Student: The target is mobilization protein MbpA from Wenyingzhuangia, possibly a single domain of it: MKNYRIEIRVSLYERKLIKKNAELCGLSVSEFCRRSVNNQKIIERFTDEQIELYKSLLQYHHHFQRIGNMFSKNNPSLSLEVRELANQFKEHLKGFN

The starting minibinder is: MSEEVRKLVRLLRRILESDNKEAKQLLLDILKDLAERYPDAVDFDVEEDFDVDNFDPDDFLPYLEAFAEQVPEEFKDFAEFKKRQ

Co-folded model of the target and the binder:
Amino acid sequence: MKNYRIEIRVSLYERKLIKKNAELCGLSVSEFCRRSVNNQKIIERFTDEQIELYKSLLQYHHHFQRIGNMFSKNNPSLSLEVRELANQFKEHLKGFN
Amino acid sequence: MSEEVRKLVRLLRRILESDNKEAKQLLLDILKDLAERYPDAVDFDVEEDFDVDNFDPDDFLPYLEAFAEQVPEEFKDFAEFKKRQ
């Protein structure tokens, strides 16, 4: 049994969106909100060290991608290898999402 | 020294053997950032006035090894934390 009530304020746009999404899912507004909250990942605050690592990986990805693009005509094999390296840094960045 | 770091150094050397000064400067920017991130990887300081046309990527090997060793562990800890969400 649900014995407790939570009340929130929403904009007109938010109200319309919530009602529409609940309808599309075949749920009441209350049930849609409960499931949405229970499934939402809350991203915790990163440490300063993690933020600096993210910035460095992003820089390395962009720099190697630019370097690879500079060789696309004149040295296609080098260009490909450098772009593959850039993609490896991009794969590390996905861990921050 | 791992085989992946050796492969990386050979790739960096191919970039440096080109005549593309902009590509070399972008690479030097990355290597300086690595040196700043891992200052304990060597017993000496990297000079700020490295010549973009003639620097030796072998001078940065300890920083590349430190980076290759530590980044997977940092992402492993972060990925484990995300799973608990």

All structures and binding effects here are predictions from evaluating modelled interfaces, not measurements.

The first design puts alanine in place of binder Arg14 and valine in place of Leu27. Arg14 touches target Ser77 and Leu78 and forms a salt bridge with Glu81, while Leu27 rests on target Phe64. What happens?

Tutor: It scores about level with the start, which remains the template for further mutations. Ala14 keeps only target Leu78, and Val27 grazes target Ile67. Binder Arg10 takes over the salt bridge, which may offset the loss.

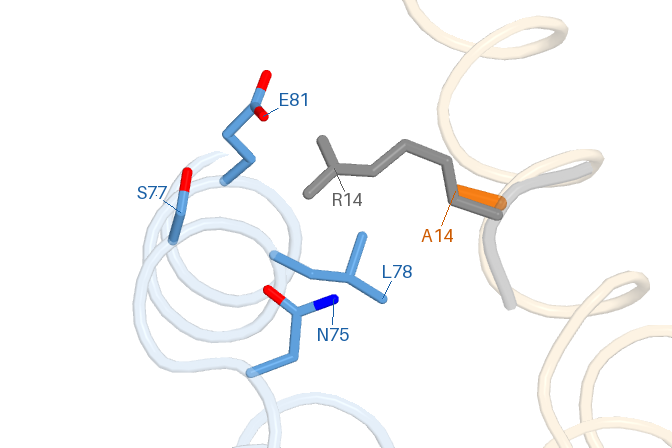
Alanine in place of binder Arg14 near target Ser77, Leu78 and Glu81, with the old side chain gray, the new one orange and target residues blue. Only one of the repeated predictions is pictured each time, with dashes for its possible hydrogen bonds; a bond that most other predictions lack is treated as absent in the text.

Student: What about methionine in place of Leu34, which lies against target Tyr60 from the binder's second helix?

Tutor: It comes out ahead in the prediction and becomes the template. The backbone of Met34 hydrogen-bonds to target Tyr60, and binder Arg37 now bonds to that tyrosine too. Since the new bond at 34 involves the backbone, the flexible methionine probably helps indirectly, by letting the helix settle differently.

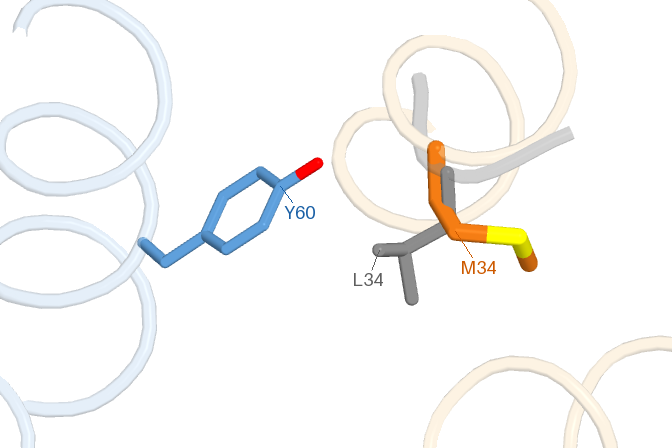
Methionine in place of binder Leu34, beside target Tyr60.

Student: Suppose we put threonine in place of Ile30 and tryptophan in place of Arg37. Ile30 sits against target Tyr60, His63 and Phe64, and Arg37 has that bond to Tyr60.

Tutor: The design underperforms in silico and is dropped. Thr30 keeps the same neighbors and hydrogen-bonds to target His63. Trp37 retains the bond and reaches target Leu53 and Ser56, but binder Glu22 loses its salt bridge to target Arg66. Polar threonine may suit the aromatic patch less well than isoleucine, though either mutation could be responsible.

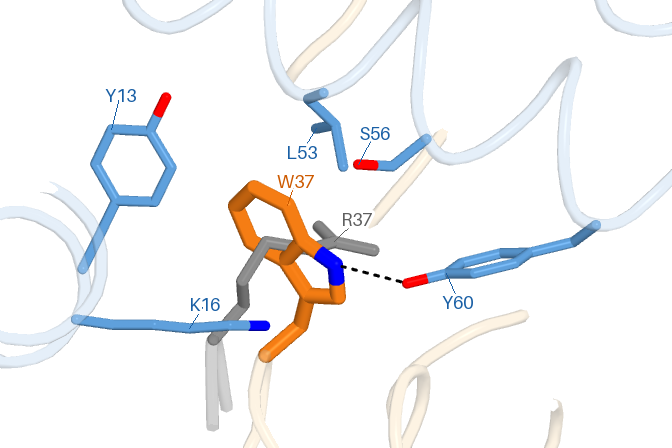
Tryptophan in place of binder Arg37 near target Leu53, Ser56 and Tyr60, with the old binder overlaid on the new pose.

Student: In the third helix, how about threonine in place of Val71 and leucine in place of Glu74? Val71 contacts target Tyr60 and Phe89, and Glu74 contacts target Leu53.

Tutor: This scores above the template and replaces it, so Met34, Thr71 and Leu74 carry forward. Thr71 keeps only target Phe89, while Leu74 spans target Leu53, Leu57 and Tyr60. Leucine plausibly fits that greasy surface better than a charged glutamate, but the mutations share the credit.

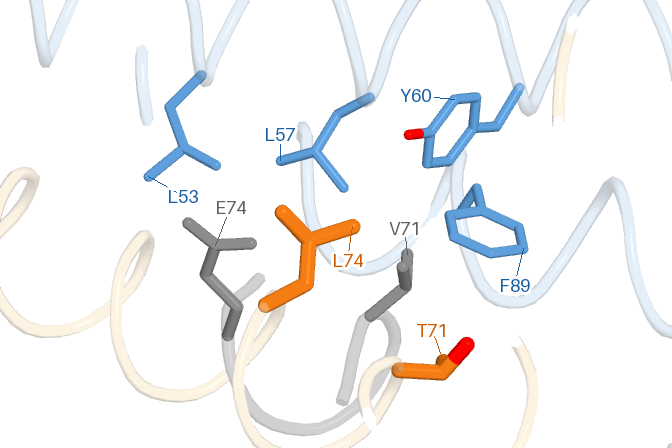
Leucine in place of binder Glu74 and threonine in place of Val71, with target Leu53, Leu57, Tyr60 and Phe89.

Student: And histidine in place of Arg14, which in this template touches target Leu78 and pairs with Glu81?

Tutor: The prediction hardly moves, and the template stays. His14 keeps target Leu78 without the salt bridge. That ion pair may be worth little because water competes for both charges.

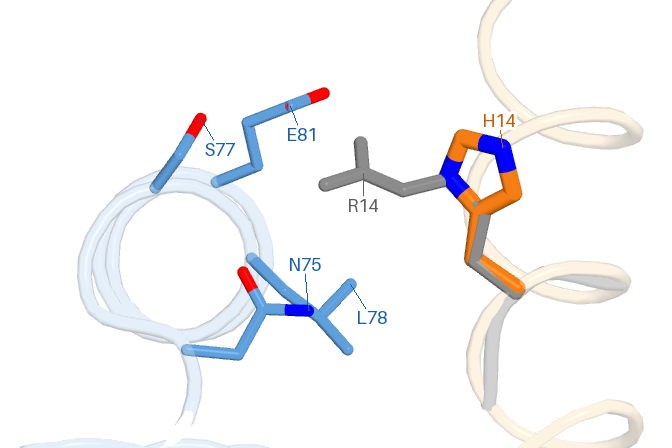
Histidine in place of binder Arg14, near target Ser77, Leu78 and Glu81.

Student: What of arginine in place of Lys21 and leucine in place of Asp77? Lys21 has no stable partner on the target, and Asp77 just brushes target Leu53.

Tutor: It is roughly a tie, so neither is kept. Arg21 finds no partner either. Leu77 settles onto target Leu53, but binder Arg37 loses that residue and binder Leu74 loses target Tyr60, so gains and losses may cancel.

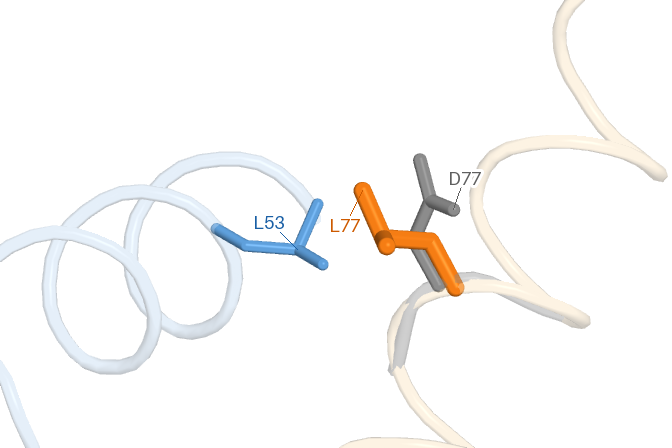
Leucine in place of binder Asp77, next to target Leu53.

Student: Binder Phe60 makes no lasting contact with the target. What does leucine in place of Phe60 do?

Tutor: It scores much like the template, which we retain. Leu60 also stays off the target, and any structural role here is presumably met by either hydrophobic side chain.

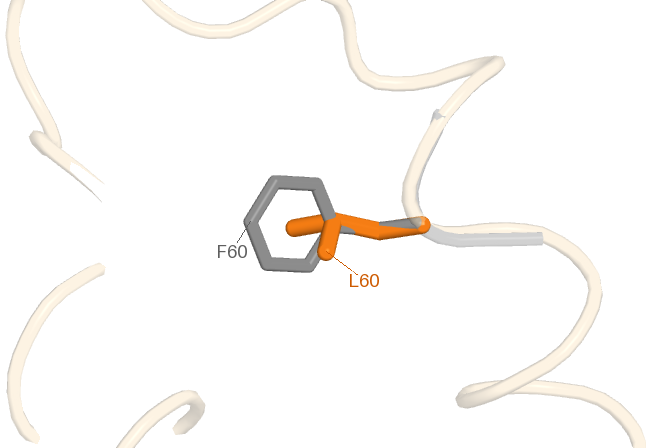
Leucine in place of binder Phe60, with the old binder overlaid on the new pose and no target residue close enough to draw.

Student: Take alanine in place of Val9 and arginine in place of Lys83. Neither original residue holds on to the target.

Tutor: The result is about even, leaving the template as it is. The replacements don't engage the target either, and the other contacts are unchanged, which probably explains the tie.

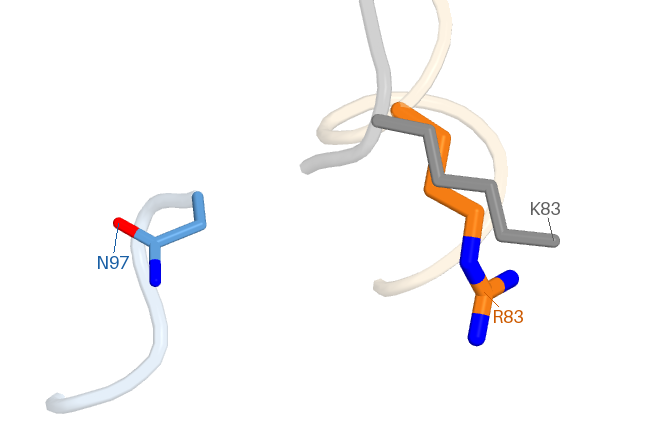
Arginine in place of binder Lys83, with target Asn97.

Student: How does alanine in place of Leu64 fare with methionine in place of Phe81? Leu64 has no regular target contact, and Phe81 leans on target Gln50.

Tutor: Neither ahead nor behind, so the template stands. Ala64 stays clear, while Met81 touches target Gln50, Leu53 and Phe96. The wider reach might be offsetting a cost from the smaller alanine, or both mutations might be neutral.

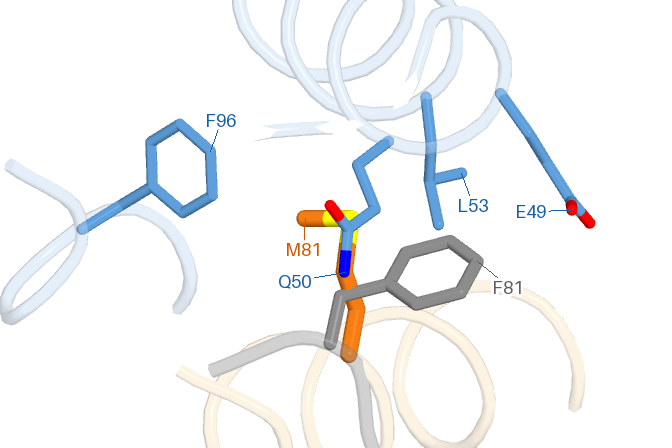
Methionine in place of binder Phe81, near target Gln50, Leu53 and Phe96.

Student: Consider glutamate in place of Leu61 and leucine in place of Gln85. Leu61 isn't steadily touching the target, and Gln85, at the binder's tip, meets target Phe46.

Tutor: That scores far below the template and is discarded. Neither new residue holds a target contact. Binder Met34 loses its hydrogen bond to target Tyr60, Thr71 leaves target Phe89, and Leu74 leaves target Leu57. A charge at 61 may disturb the binder's own packing and shift its helices, although the two mutations aren't separated.

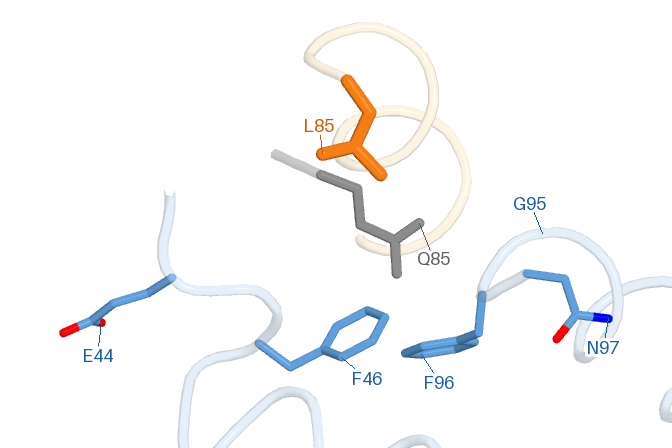
Leucine in place of binder Gln85, near target Glu44, Phe46 and Phe96.

Student: What if methionine in place of Phe81, the residue against target Gln50, comes alone?

Tutor: It performs on a par with the template and isn't adopted. Met81 keeps target Gln50 and adds Phe96, apparently to little benefit. That also suggests the earlier alanine at binder position 64 costs little.

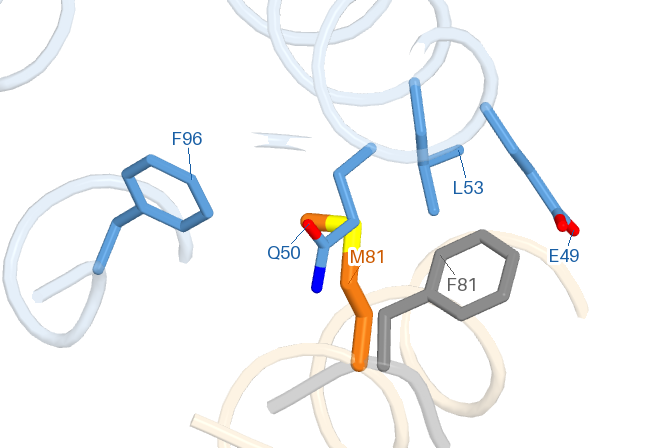
Methionine in place of binder Phe81, with target Gln50, Leu53 and Phe96.

Student: Now lysine in place of Glu22 and methionine in place of Arg37. Glu22 pairs with target Arg66 and touches Met70, while Arg37 contacts target Leu53 and hydrogen-bonds to Ser56 and the Glu52 backbone.

Tutor: There is little predicted difference, and the template holds. Lys22 keeps target Met70 but puts a like charge near Arg66. Met37 lies on target Leu53 and Ser56 without hydrogen bonds. These polar interactions seem dispensable, perhaps because they sit at the wet edges of the interface.

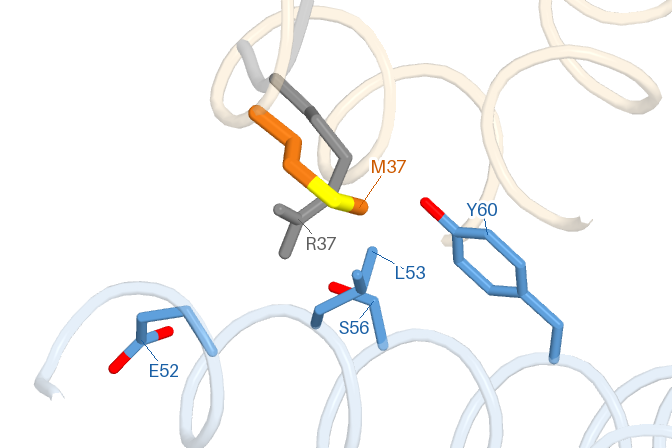
Methionine in place of binder Arg37, near target Glu52, Leu53 and Ser56.

Student: Does lysine in place of Asp59 matter? The aspartate has no consistent target partner.

Tutor: It scores about the same, so Asp59 stays. The lysine makes no stable contact, and the charge is probably too remote to count. Binder Gln85 slips off target Phe46 at no evident cost, which points suspicion toward Glu61 in the earlier drop.

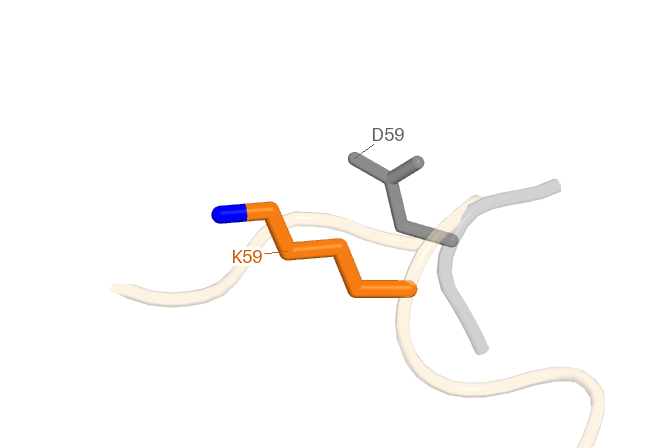
Lysine in place of binder Asp59, with no target residue near enough to draw.

Student: What about methionine in place of Arg14 and asparagine in place of Leu27? They start out against target Leu78 and Glu81, and target Phe64, respectively.

Tutor: The design falls far behind in the prediction and is set aside. Met14 keeps target Leu78, while Asn27 only skims target Phe64 and Ile67. Binder Phe67 also loses target Phe64. Since alanine and histidine are tolerated at 14, and valine at 27, the likelier cause is a polar amide in a hydrophobic patch.

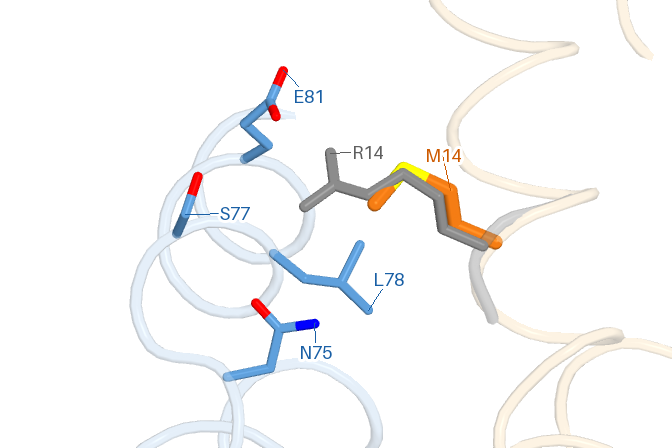
Methionine in place of binder Arg14, near target Ser77, Leu78 and Glu81.

Student: And tyrosine in place of Arg14, with its same target partners, Leu78 and Glu81?

Tutor: It runs level with the template, which is unchanged. Tyr14 touches target Leu78 and gives up the salt bridge, further evidence that this position accepts very different side chains.

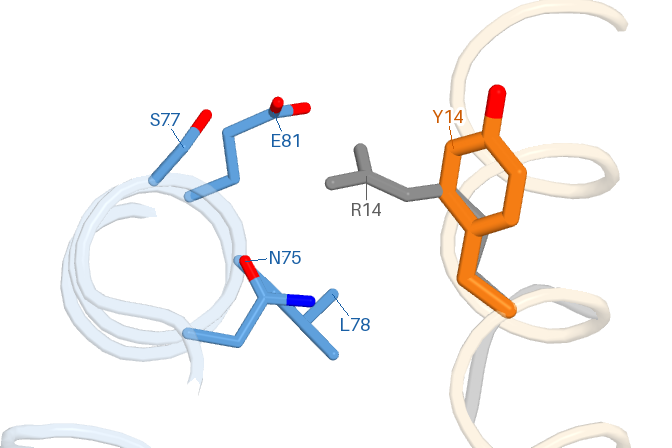
Tyrosine in place of binder Arg14, near target Ser77, Leu78 and Glu81.

Student: Suppose we have valine in place of Met34 and glutamate in place of Leu74. Met34 touches and hydrogen-bonds to target Tyr60, and Leu74 covers target Leu53, Leu57 and Tyr60.

Tutor: It underperforms in silico, so Met34 and Leu74 remain. Val34 scarcely reaches target Tyr60, Glu74 keeps only target Leu53, and binder Phe78 loses target Tyr54, His92 and Leu93. Thinner hydrophobic coverage is the likely reason, though the blame can't be divided.

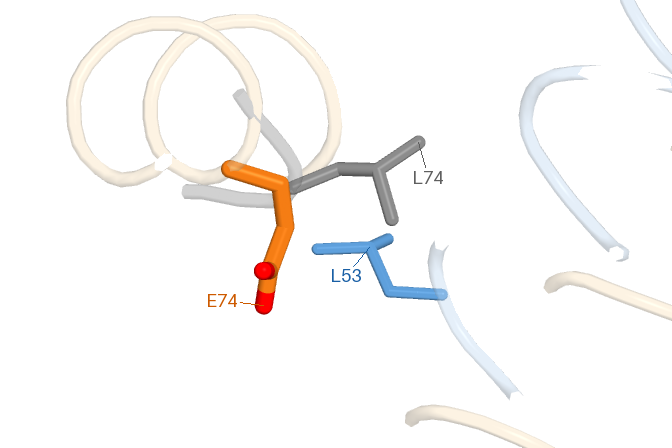
Glutamate in place of binder Leu74 beside target Leu53, with the old binder overlaid on the new pose.

Student: In the first helix, Leu8 rests on target Leu85. How does valine in place of Leu8 do?

Tutor: It scores close to the template and isn't taken up. The shorter valine no longer reaches the target, so this contact appears to contribute little.

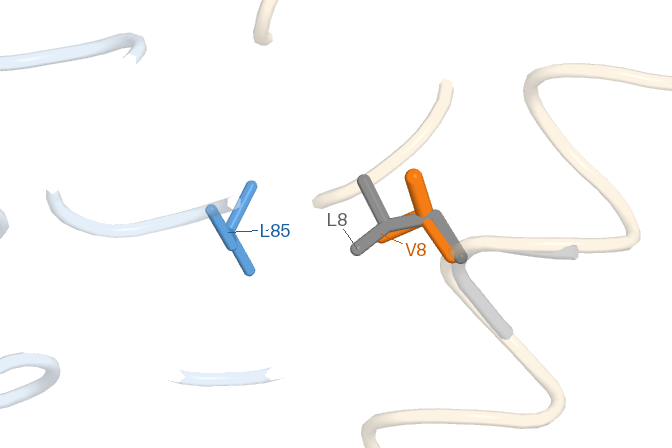
Valine in place of binder Leu8, near target Leu85.

Student: What about alanine in place of Leu8, that neighbor of target Leu85, with asparagine in place of Asp33, which hydrogen-bonds to target Ser56 and Tyr60?

Tutor: The prediction is about unchanged, and so is the template. Ala8 is out of contact. Asn33 preserves those bonds and adds one to target Gln59, suggesting that a neutral amide serves as well as the carboxylate.

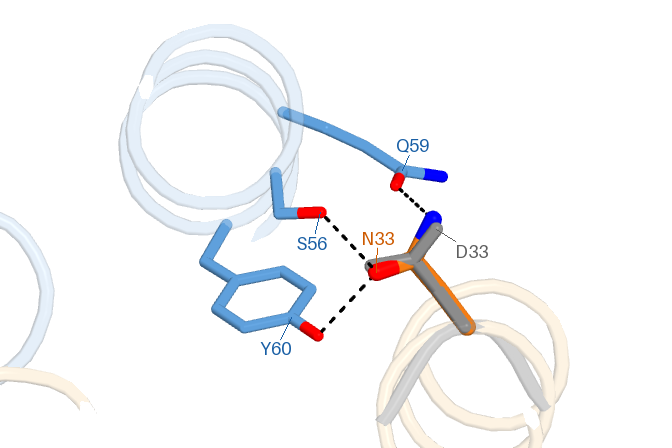
Asparagine in place of binder Asp33, with target Ser56, Gln59 and Tyr60.

Student: Which design is best overall?

Tutor: The one carrying Met34, Thr71 and Leu74. It scores far above the start, with a confidently predicted interface: MSEEVRKLVRLLRRILESDNKEAKQLLLDILKDMAERYPDAVDFDVEEDFDVDNFDPDDFLPYLEAFAEQTPELFKDFAEFKKRQ

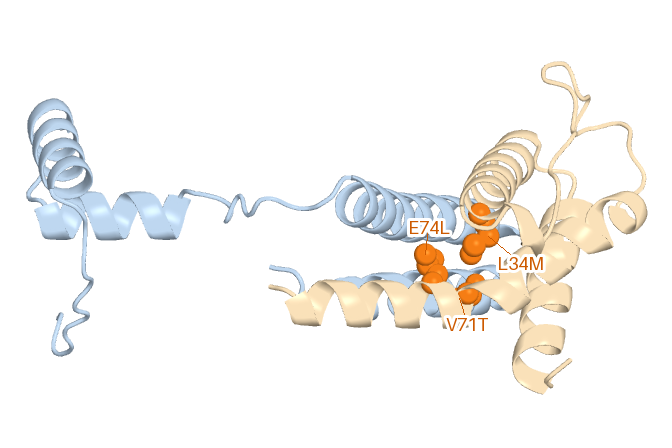
The final complex, with the target pale blue, the binder pale orange and side chains that differ from the start as orange spheres.

Student: So what does this target want from a binder?

Tutor: The predictions favor hydrophobic coverage along its helices. Binder Met34 and Leu74 serve the patch around target Leu53, Leu57 and Tyr60, with Thr71 on target Phe89. Binder positions 27 and 30, near target Phe64, appear to prefer aliphatic side chains. Binder Leu11, Ile15, Leu26, Phe67, Phe75 and Phe78 supply much of the remaining modelled packing, though none is tested by mutation.

Binder positions 8, 14, 22, 37 and 81 look more forgiving, and 33 accepts aspartate or asparagine. Extra contacts or salt bridges alone don't guarantee stronger predicted binding. The predictions discourage polar residues at binder positions 27 and 30, valine at 34, and glutamate at 74 or even at 61, which lies off the interface. Each of those warnings is an inference from paired mutations.